This study guide concerns a DUF5082 domain-containing protein from Lactococcus, shown here as a sequence that may be only one domain of it. The binder is a nanobody, a single antibody domain that reaches its target mainly through three loops, CDR1, CDR2 and CDR3.

Target sequence: MEITREEYKKIIEDMLKSLQANKVDVCQKKIGIQSKIDGLLYQRNRFTQNAETIDFLDKNISFINSLDLSELEDWQKASWDENIQQVQAIKPELLDVRNDIEQKLKQHWQELKTADDILQKLDAVIDEYLVLLRK

Starting binder sequence: QVQLQESGGGLVQAGGSLRLSCTYSGQTFDIFRLGWFRQAPGKERETVATIIWLTEKAQYADAVKGRFTISRDNAKDTVYLEMNSLKPEDTAVYYCASMTLSRGRLVVENWGQGTQVTVSS

Folding the sequences together gives this model.
């Protein structure tokens, strides 16, 4: 079946609208992925410093225990012991959180790369269809 | 800051089950742990169950292990406490709380208003 010149142009214009809508969708997905990355980078910086504090305490616990604490009241000594126990208990959780953040960042960076590759392909196809319309 | 709102409390017979919900809103980027505490009349508030915000790994008080389950539904911005095999000693006001790290120490940053759970014989 033969199509008219106007029908041919309409088909190309409808395809361009679809391709440009797909491009908008991919750009919107990229914004969401970047927001997740920004949150993870904030959390990585905030929580990594606490792991270093725990490593400092672990390395210096025998030195701290050698300090004369005889002027502290019993409730102060118990509070000190509980604080040290809480800090040491948190260390494996901080390492797990750091590993989880790094895995999620790697996944989201790959998702951004995939989105950029899709946008590059969409731009190339859009350019081909625009050439067809000029003829 | 995070805002926390509990729901799901009530009266239940011993051996029964309840599911508590805690809906959170606001900025969550400083949360390290989220979880449930409880306070019985005349007693100190105590930890019941918590999860690490990012990994969702759970910890439980010994008194509730095997009976309670904490979980998080990110799509609904909600943390749940499923309580099974309830005992009269589980009677308390249950609070949702968010916790952050300050200089390597876990501190409660926000409390909910609490929901009453009463377990009758």
């Amino acid at each position: 079946m033969e199509i008219t010149r106007e029908e041919y142009k309409k088909i190309i214009e409808d395809m361009l609208k679809s391709l440009q809508a797909n491009k908008v969708d991919v750009c919107q997905k990229k914004i969401g992925i970047q927001s997740k990355i920004d949150g993870l980078l904030y959390q990585r910086n905030r929580f990594t410093q606490n792991a270093e504090t725990i490593d400092f305490l672990d390395k210096n616990i025998s030195f701290i225990n050698s300090l004369d604490l005889s002027e502290l009241e019993d409730w102060q000594k118990a509070s000190w012991d509980e604080n040290i126990q809480q800090v040491q208990a948190i260390k494996p959780e901080l390492l797990d959180v750091r590993n989880d953040i790094e895995q999620k960042l790697k996944q989201h960076w790959q998702e951004l790369k995939t989105a950029d590759d899709i946008l590059q392909k969409l731009d190339a196809v859009i350019d081909e269809y625009l050439v067809l319309l000029r003829k | 800051q995070v805002q926390l709102q509990e729901s799901g409390g009530g009266l239940v017979q011993a051996g029964g089950s309840l599911r508590l919900s805690c809906t959170y809103s606001g900025q969550t980027f400083d949360i390290f742990r989220l979880g449930w505490f409880r306070q019985a009349p005349g007693k100190e508030r105590e930890t019941v169950a918590t999860i690490i915000w990012l990994t969702e790994k759970a910890q439980y008080a010994d008194a509730v292990k095997g009976r309670f389950t904490i979980s998080r539904d990110n799509a609904k911005d909600t943390v749940y406490l499923e309580m099974n095999s309830l005992k009269p000693e589980d009677t308390a006001v249950y609070y949702c709380a968010s916790m952050t790290l300050s200089r390597g120490r876990l501190v409660v940053e926000n409390w909910g208003q609490g929901t009453q759970v009463t377990v009758s014989s």

Residues are numbered sequentially along each chain as shown. The site lies on target helices, across two stretches: Gly39 to Ile54 and Asn83 to Lys104. It mixes greasy residues (Phe47, Ile90, Leu94, Val97, Ile101) with charged ones (Arg46, Glu93, Asp96, Asp100). Structures and outcomes alike are computed: each answer gives a predicted shift in binding, not one observed in a laboratory. The baseline is the starting binder until a candidate beats it and takes its place.

## Candidate 1

Problem: Is there any binding benefit from Leu54Asn/Arg103Asn, in CDR2 and CDR3 of the binder?

Solution: Yes, a predicted benefit, and both mutations join the baseline. Leu54 packs against target Gln43 and Ile101. Asn54 hydrogen-bonds to Gln43 and packs on Val97, while the backbone bond to Lys104 stays. A polar side chain probably suits Gln43. Position 103 has no steady contact before or after, so its share is unclear.

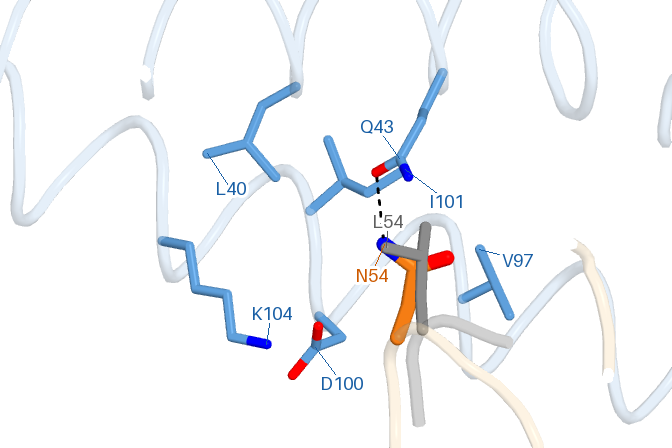
Close-up of Leu54Asn, with the old side chain gray, the new one orange and target residues, including Gln43, Val97 and Lys104, blue. Dashes in these pictures mark polar contacts in a single prediction; the text counts only contacts that most of the models share.

## Candidate 2

Problem: With respect to the target, does the Phe29Ser/Phe32Asn variant, changed twice in CDR1, bind more tightly than the baseline?

Solution: No; binding is predicted to be far weaker, and the baseline stands. Phe29 packs on target Gly39 and Tyr42, and Phe32 on Phe47, Ile90, Leu94 and Val97. The variant's modelled placement is too uncertain to compare contacts. Small or polar side chains probably cannot replace so much greasy surface, though the pair hides which loss matters more.

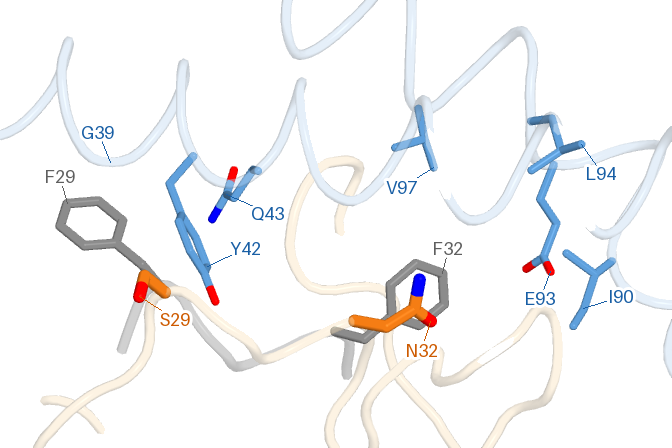
Close-up of Phe29Ser and Phe32Asn, with target residues including Tyr42, Ile90, Leu94 and Val97.

## Candidate 3

Problem: Claim: the Phe32Met/Gly104Arg variant, altered in CDR1 and CDR3, is a better binder than the baseline. Agree or disagree?

Solution: Disagree; it is predicted to bind far worse, and is dropped. Phe32 sits among target Phe47, Ile90, Leu94 and Val97, whereas Gly104 only grazes Ile90. No reliable pose emerges for the variant. Methionine is greasy but not aromatic, which may matter here; the bulky, charged Arg104 could equally be to blame.

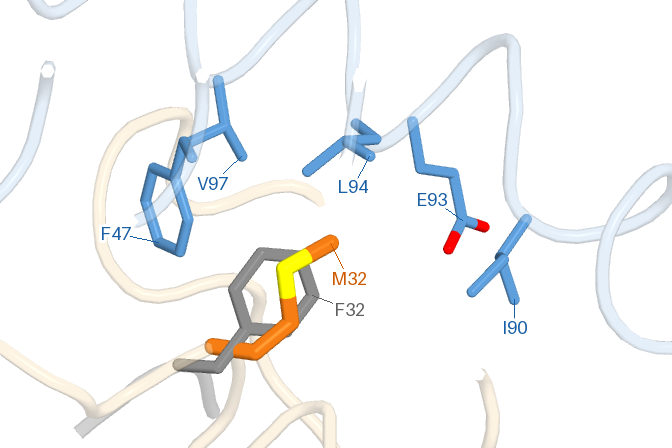
Close-up of Phe32Met, with target residues Phe47, Ile90, Glu93, Leu94 and Val97.

## Candidate 4

Problem: Can you tell me, please, whether binding to the target gets worse or better with Phe29Ser/Leu101Gln, in CDR1 and CDR3?

Solution: Most likely neither, by prediction, so the baseline stays. Ser29 keeps contact with target Tyr42 but loses Gly39. Gln101 keeps its backbone hydrogen bond to Arg46 and its packing on Phe47, but gives up Ile90 and Leu94. The surviving contacts may be enough to hold the score level.

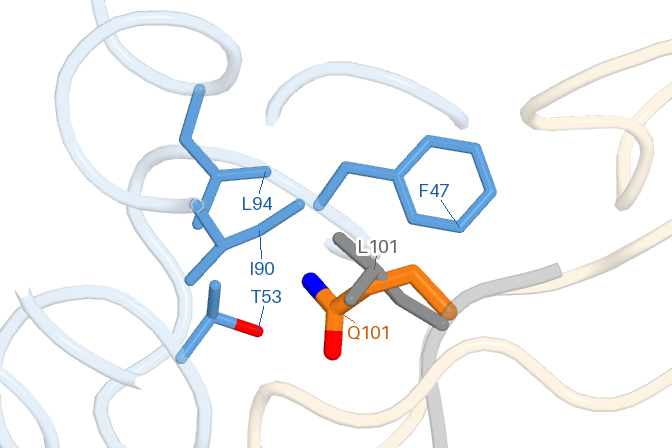
Close-up of Leu101Gln, with target residues Phe47, Thr53, Ile90 and Leu94.

## Candidate 5

Problem: Any binding benefit from Asn54Gly/Lys57Arg, both in CDR2?

Solution: None. It's a large predicted liability, and neither mutation is kept. Asn54 bonds to target Gln43 and packs on Val97; Lys57 forms a salt bridge with Asp96. The variant cannot be placed with confidence. Glycine has no side chain to offer, a likely handicap, whereas arginine keeps the positive charge. Still, the two effects are not separated.

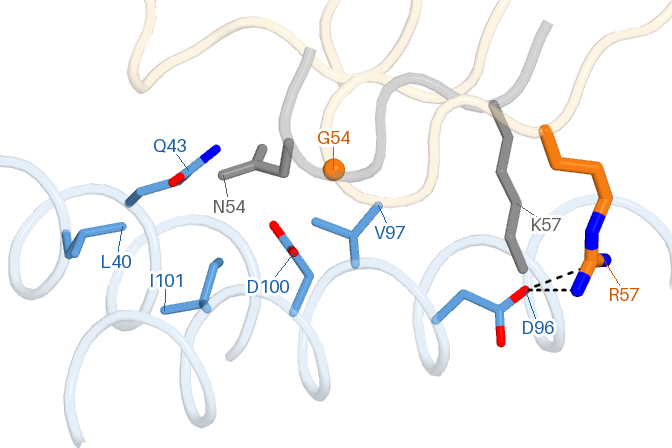
Close-up of Asn54Gly and Lys57Arg, with target residues including Gln43, Asp96 and Val97.

## Candidate 6

Problem: Does the Ile52Thr/Thr55Lys variant, changed twice in CDR2, bind the target more tightly than the baseline?

Solution: No; the prediction is much weaker binding, and the baseline is unchanged. Ile52 packs on target Glu93, and Thr55 on Asp96, Val97 and Asp100. The model gives no trustworthy arrangement for the new pair. Lysine's charge might have been expected to suit the two aspartates, so the contacts alone do not explain this result.

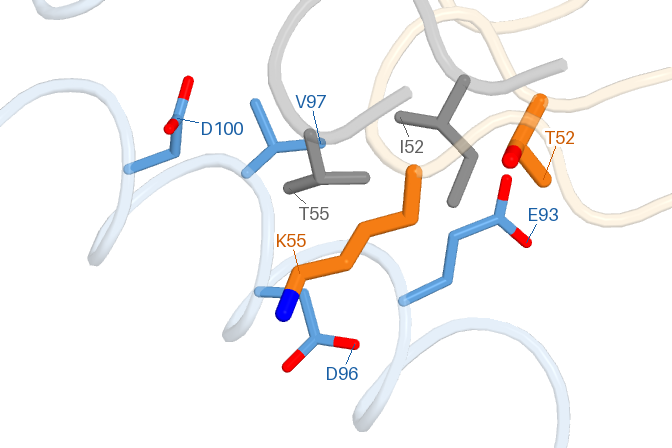
Close-up of Thr55Lys and Ile52Thr, with target residues Glu93, Asp96, Val97 and Asp100.

## Candidate 7

Problem: Claim: the Leu101Phe/Asn103Phe variant, with two aromatic residues in CDR3, is a better binder than the baseline. Agree or disagree?

Solution: Disagree; it is predicted to bind worse, and is set aside. Phe101 keeps all of Leu101's contacts with target Arg46, Phe47, Ile90 and Leu94, and adds Asn50. Phe103 finds no steady partner, and binder Arg105 loses its packing on Gln86. The extra bulk may disturb the loop.

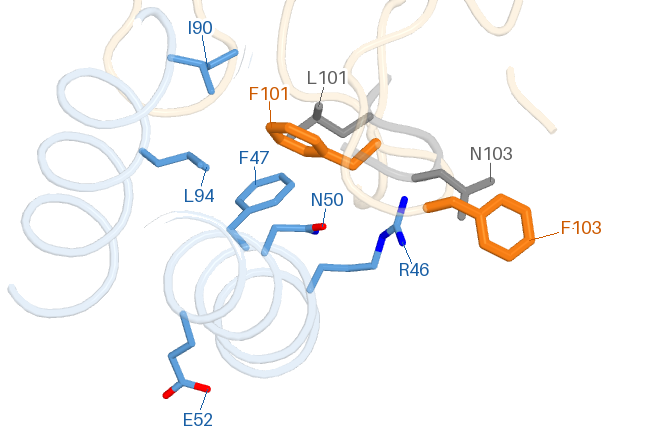
Close-up of Leu101Phe and Asn103Phe, with target residues including Phe47, Asn50, Ile90 and Leu94.

## Candidate 8

Problem: Does binding get worse or better with Ile52Val/Asn54Val, both in CDR2?

Solution: Most likely neither, as predicted, so the baseline remains. Val52 still packs on target Glu93. Val54 loses the bond to Gln43 and the packing on Val97, but packs on Asp100 and Ile101 and keeps the backbone bond to Lys104. Greasy contact seems able to stand in for the polar one at position 54.

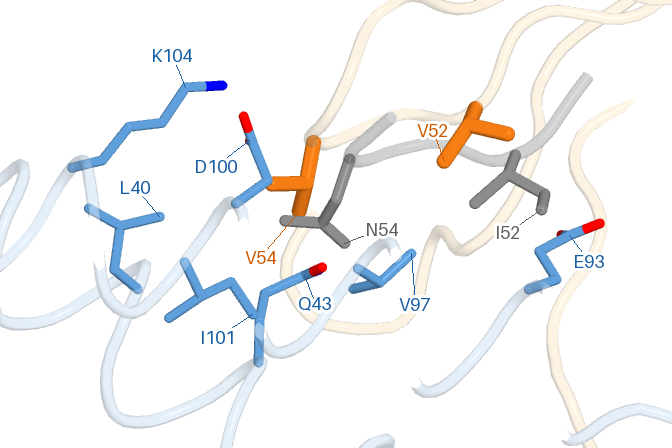
Close-up of Asn54Val and Ile52Val, with target residues including Gln43, Glu93, Asp100 and Ile101.

## Candidate 9

Problem: Is there any binding benefit from Asp30Leu/Thr55Gly, in CDR1 and CDR2?

Solution: None. The pair is a large predicted liability and goes no further. Asp30 hydrogen-bonds to target Tyr42 and forms a salt bridge with Arg46; Thr55 packs on Asp96, Val97 and Asp100. The variant's pose is unreliable. Leucine can make neither polar contact, a probable cost, but losing the Thr55 side chain may also contribute.

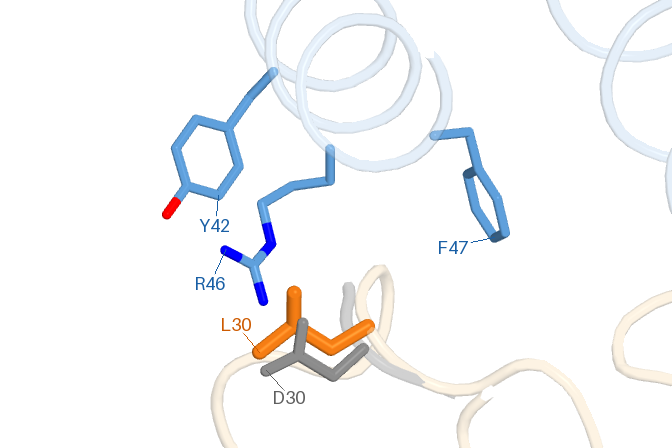
Close-up of Asp30Leu, with target residues Tyr42, Arg46 and Phe47.

## Candidate 10

Problem: Does the Phe29Leu/Ser102Tyr variant, altered in CDR1 and CDR3, bind more tightly than the baseline?

Solution: Yes, it is predicted to bind more tightly, and it becomes the baseline. Leu29 keeps Phe29's packing on target Gly39 and Tyr42 and adds Gln43. Tyr102 makes only a glancing contact with Arg46, where Ser102 had nothing steady. Flexible, greasy leucine may fit this patch well, though the gain belongs to the pair.

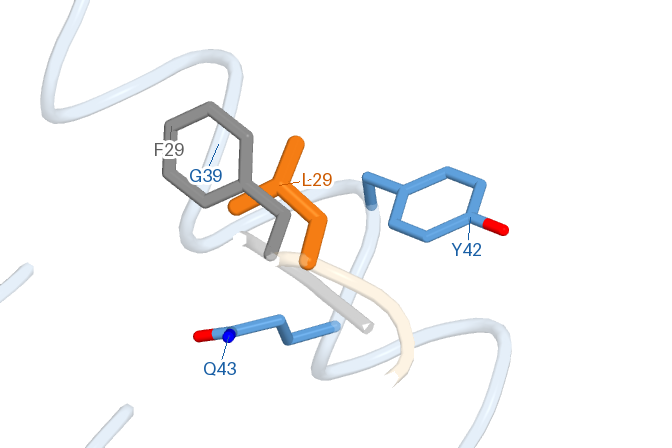
Close-up of Phe29Leu, with target residues Gly39, Tyr42 and Gln43.

## Candidate 11

Problem: Claim: the Arg33Ser/Leu101Tyr variant, changed in CDR1 and CDR3, is the better binder. Agree or disagree?

Solution: Disagree; the prediction is far worse binding, and the baseline holds. Arg33 forms a salt bridge with target Glu93, which uncharged serine cannot do. Leu101 packs on Phe47, Asn50 and Ile90. With no dependable pose, the lost charge is a reasonable suspect, but Tyr101 is not cleared.

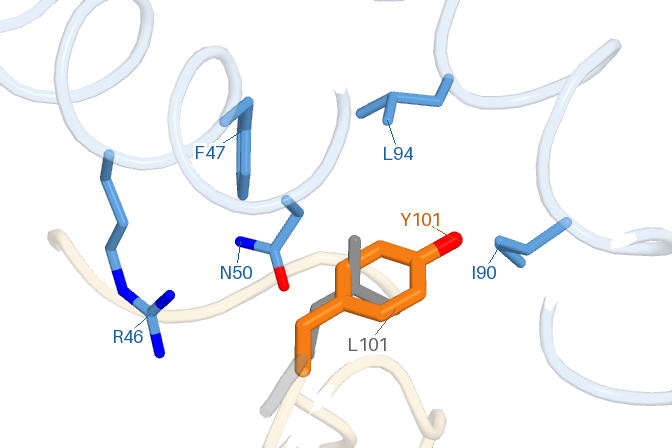
Close-up of Leu101Tyr laid onto the earlier design's pose, with target residues including Phe47, Asn50 and Ile90.

## Candidate 12

Problem: Is binding likely to get worse or better with Thr100Ser/Arg105Leu, both in CDR3?

Solution: Most likely neither, on prediction, and the baseline stays. Ser100 loses Thr100's hydrogen bond to target Arg46. Leu105 loses Arg105's bonds to Asn83 and Gln86 but packs on Gln86. Nearby, binder Leu106 gains a backbone bond to Gln86, which may offset part of the loss.

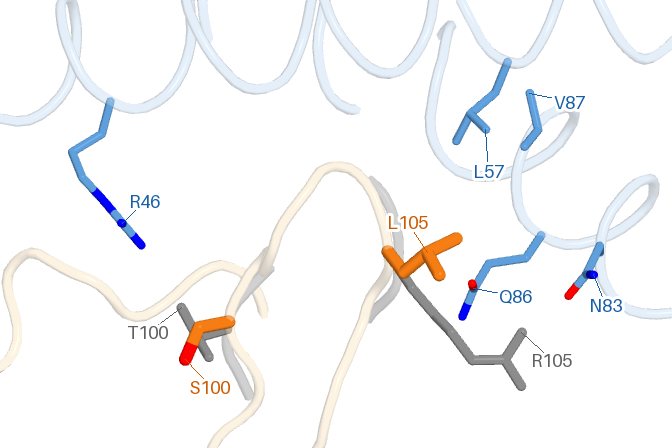
Close-up of Arg105Leu and Thr100Ser, with target residues including Arg46, Asn83 and Gln86.

## Candidate 13

Problem: Any binding benefit from Asp30Asn/Asn103Gly, in CDR1 and CDR3?

Solution: No predicted benefit, no harm; the baseline is retained. Asn30 keeps the contact with target Tyr42 and swaps the salt bridge to Arg46 for a hydrogen bond. Gly103 gives up only a faint touch on Asn50 and Thr53. A polar, uncharged side chain appears sufficient at position 30.

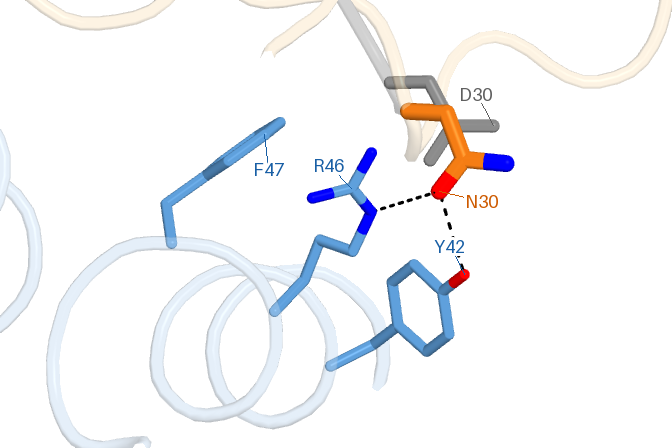
Close-up of Asp30Asn, with target residues Tyr42, Arg46 and Phe47.

## Candidate 14

Problem: With respect to the target, does the Leu29Phe/Ile52Met variant, in CDR1 and CDR2, bind more tightly than the baseline?

Solution: No; binding is predicted to be weaker, so Leu29 and Ile52 stay. Phe29 holds target Tyr42 but loses Gly39 and Gln43. Met52 still packs on Glu93, while binder Thr55 loses Val97. The smaller set of contacts fits the result, without showing which mutation costs more.

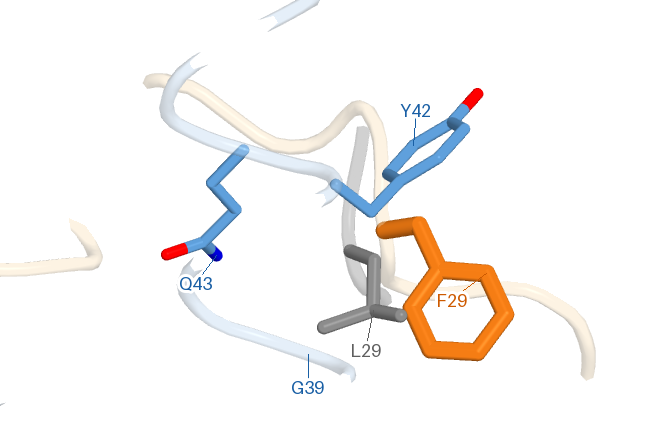
Close-up of Leu29Phe, with target residues Gly39, Tyr42 and Gln43.

## Candidate 15

Problem: The Asn54Tyr/Leu101Arg variant, changed in CDR2 and CDR3, is claimed to beat the baseline. Agree or disagree?

Solution: Disagree; it is predicted to bind far worse, and is rejected. Asn54 bonds to target Gln43 and packs on Val97; Leu101 packs on Phe47, Asn50 and Ile90. The variant has no credible pose. Arg101 brings charge to a largely greasy spot already near Arg46, a plausible problem, but bulky Tyr54 may share the blame.

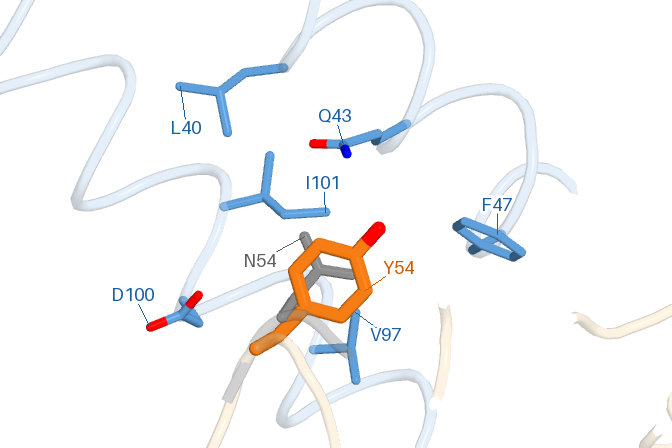
Close-up of Asn54Tyr, with target residues including Gln43, Val97, Asp100 and Ile101.

## Candidate 16

Problem: Can you tell me whether binding gets worse or better with Phe32Ile/Asn54Tyr, in CDR1 and CDR2?

Solution: Worse, most likely, and by a large predicted margin; the baseline survives. Phe32 packs on target Phe47, Ile90, Glu93, Leu94 and Val97, and Asn54 bonds to Gln43. The modelled pose is again uncertain. Isoleucine is greasy but lacks an aromatic ring, and tyrosine is much larger than asparagine; either change could hurt.

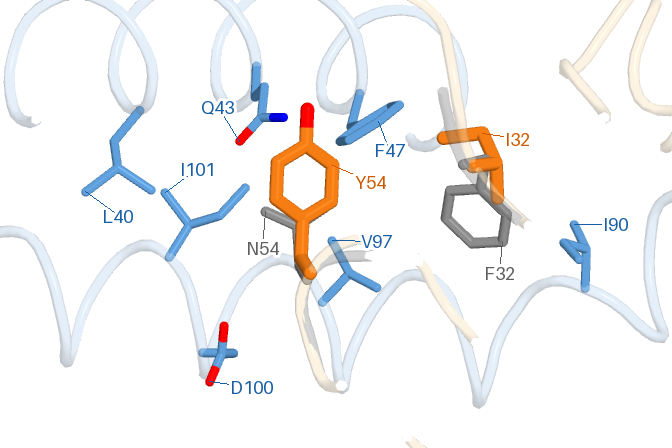
Close-up of Asn54Tyr and Phe32Ile laid onto the earlier design's pose, with target residues including Gln43, Phe47, Ile90 and Val97.

## Candidate 17

Problem: Is there any binding benefit from Leu29Tyr/Phe32Ala, both in CDR1?

Solution: None. It's a severe predicted liability, and the baseline is untouched. Leu29 packs on target Gly39, Tyr42 and Gln43, and Phe32 on the Phe47, Ile90, Leu94 and Val97 cluster. No firm pose is available. Alanine is probably too small to cover that cluster; the part played by Tyr29 is unknown.

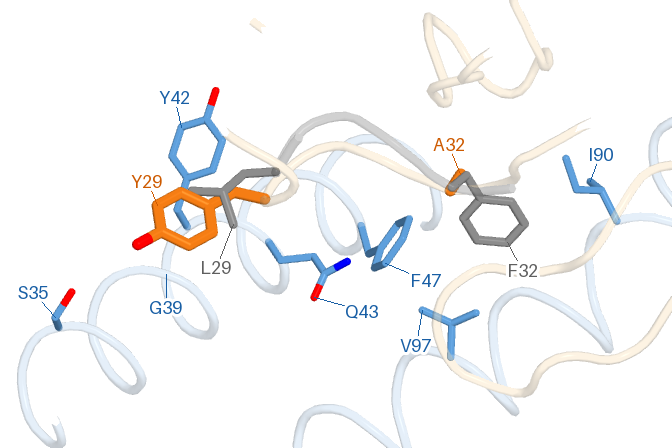
Close-up of Leu29Tyr and Phe32Ala, with target residues including Tyr42, Gln43, Phe47 and Ile90.

## Candidate 18

Problem: Does the Arg33Lys/Thr100Ile variant, in CDR1 and CDR3, bind more tightly than the baseline?

Solution: Yes, tighter binding is predicted, and both mutations are carried forward. Lys33 keeps the salt bridge with target Glu93, as its positive charge allows. Ile100 loses the hydrogen bond to Arg46. Elsewhere, binder Leu101 gains Leu94 and Leu106 a backbone bond to Gln86, but other packing is lost, so the contacts do not fully explain the gain.

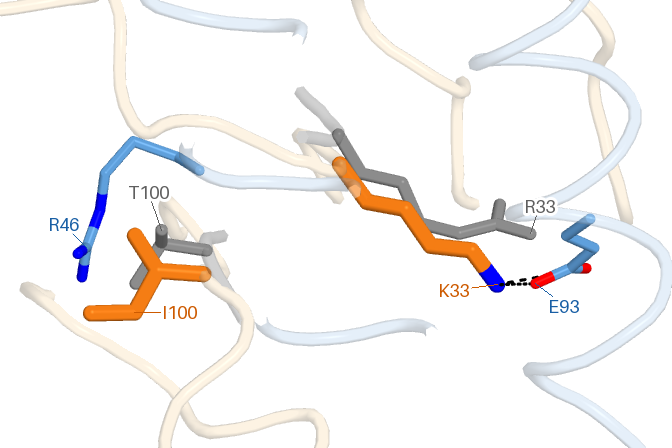
Close-up of Arg33Lys and Thr100Ile, with target residues Arg46 and Glu93.

## What this target wants from a binder

The last candidate is the overall best, predicted to bind far better than the starting design, with moderate confidence in its modelled interface.

Final binder sequence: QVQLQESGGGLVQAGGSLRLSCTYSGQTLDIFKLGWFRQAPGKERETVATIIWNTEKAQYADAVKGRFTISRDNAKDTVYLEMNSLKPEDTAVYYCASMILYNGRLVVENWGQGTQVTVSS

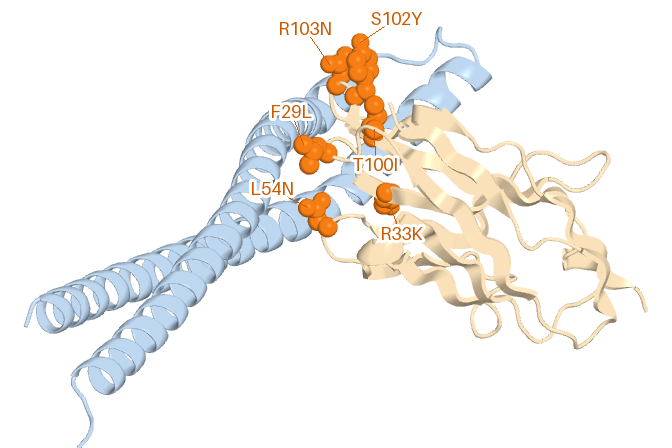
The whole final complex, with the target pale blue, the binder pale orange and the side chains that differ from the start as orange spheres.

The predictions favor a greasy CDR1 centre. Phe32 faces target Phe47, Leu94 and Val97, and every replacement tried (Asn, Met, Ile, Ala) fares far worse, though always alongside another mutation. Leucine looks best at 29. Position 33 favors a positive charge facing Glu93, and position 30 a polar side chain near Tyr42.

In CDR2, asparagine or valine suits 54, while glycine and tyrosine appear only in poor pairs. Isoleucine or valine suits 52; threonine appears in a much poorer pair. Thr55 is best left alone, as is Lys57, which pairs with Asp96.

In CDR3, Leu101 is a sound default: glutamine is tolerated in one pair, while phenylalanine, tyrosine and arginine all appear in losing ones. Position 103 needs little, and phenylalanine there is best avoided. Position 105 tolerates arginine or leucine. Since every candidate carries two mutations, these lessons about single positions remain provisional.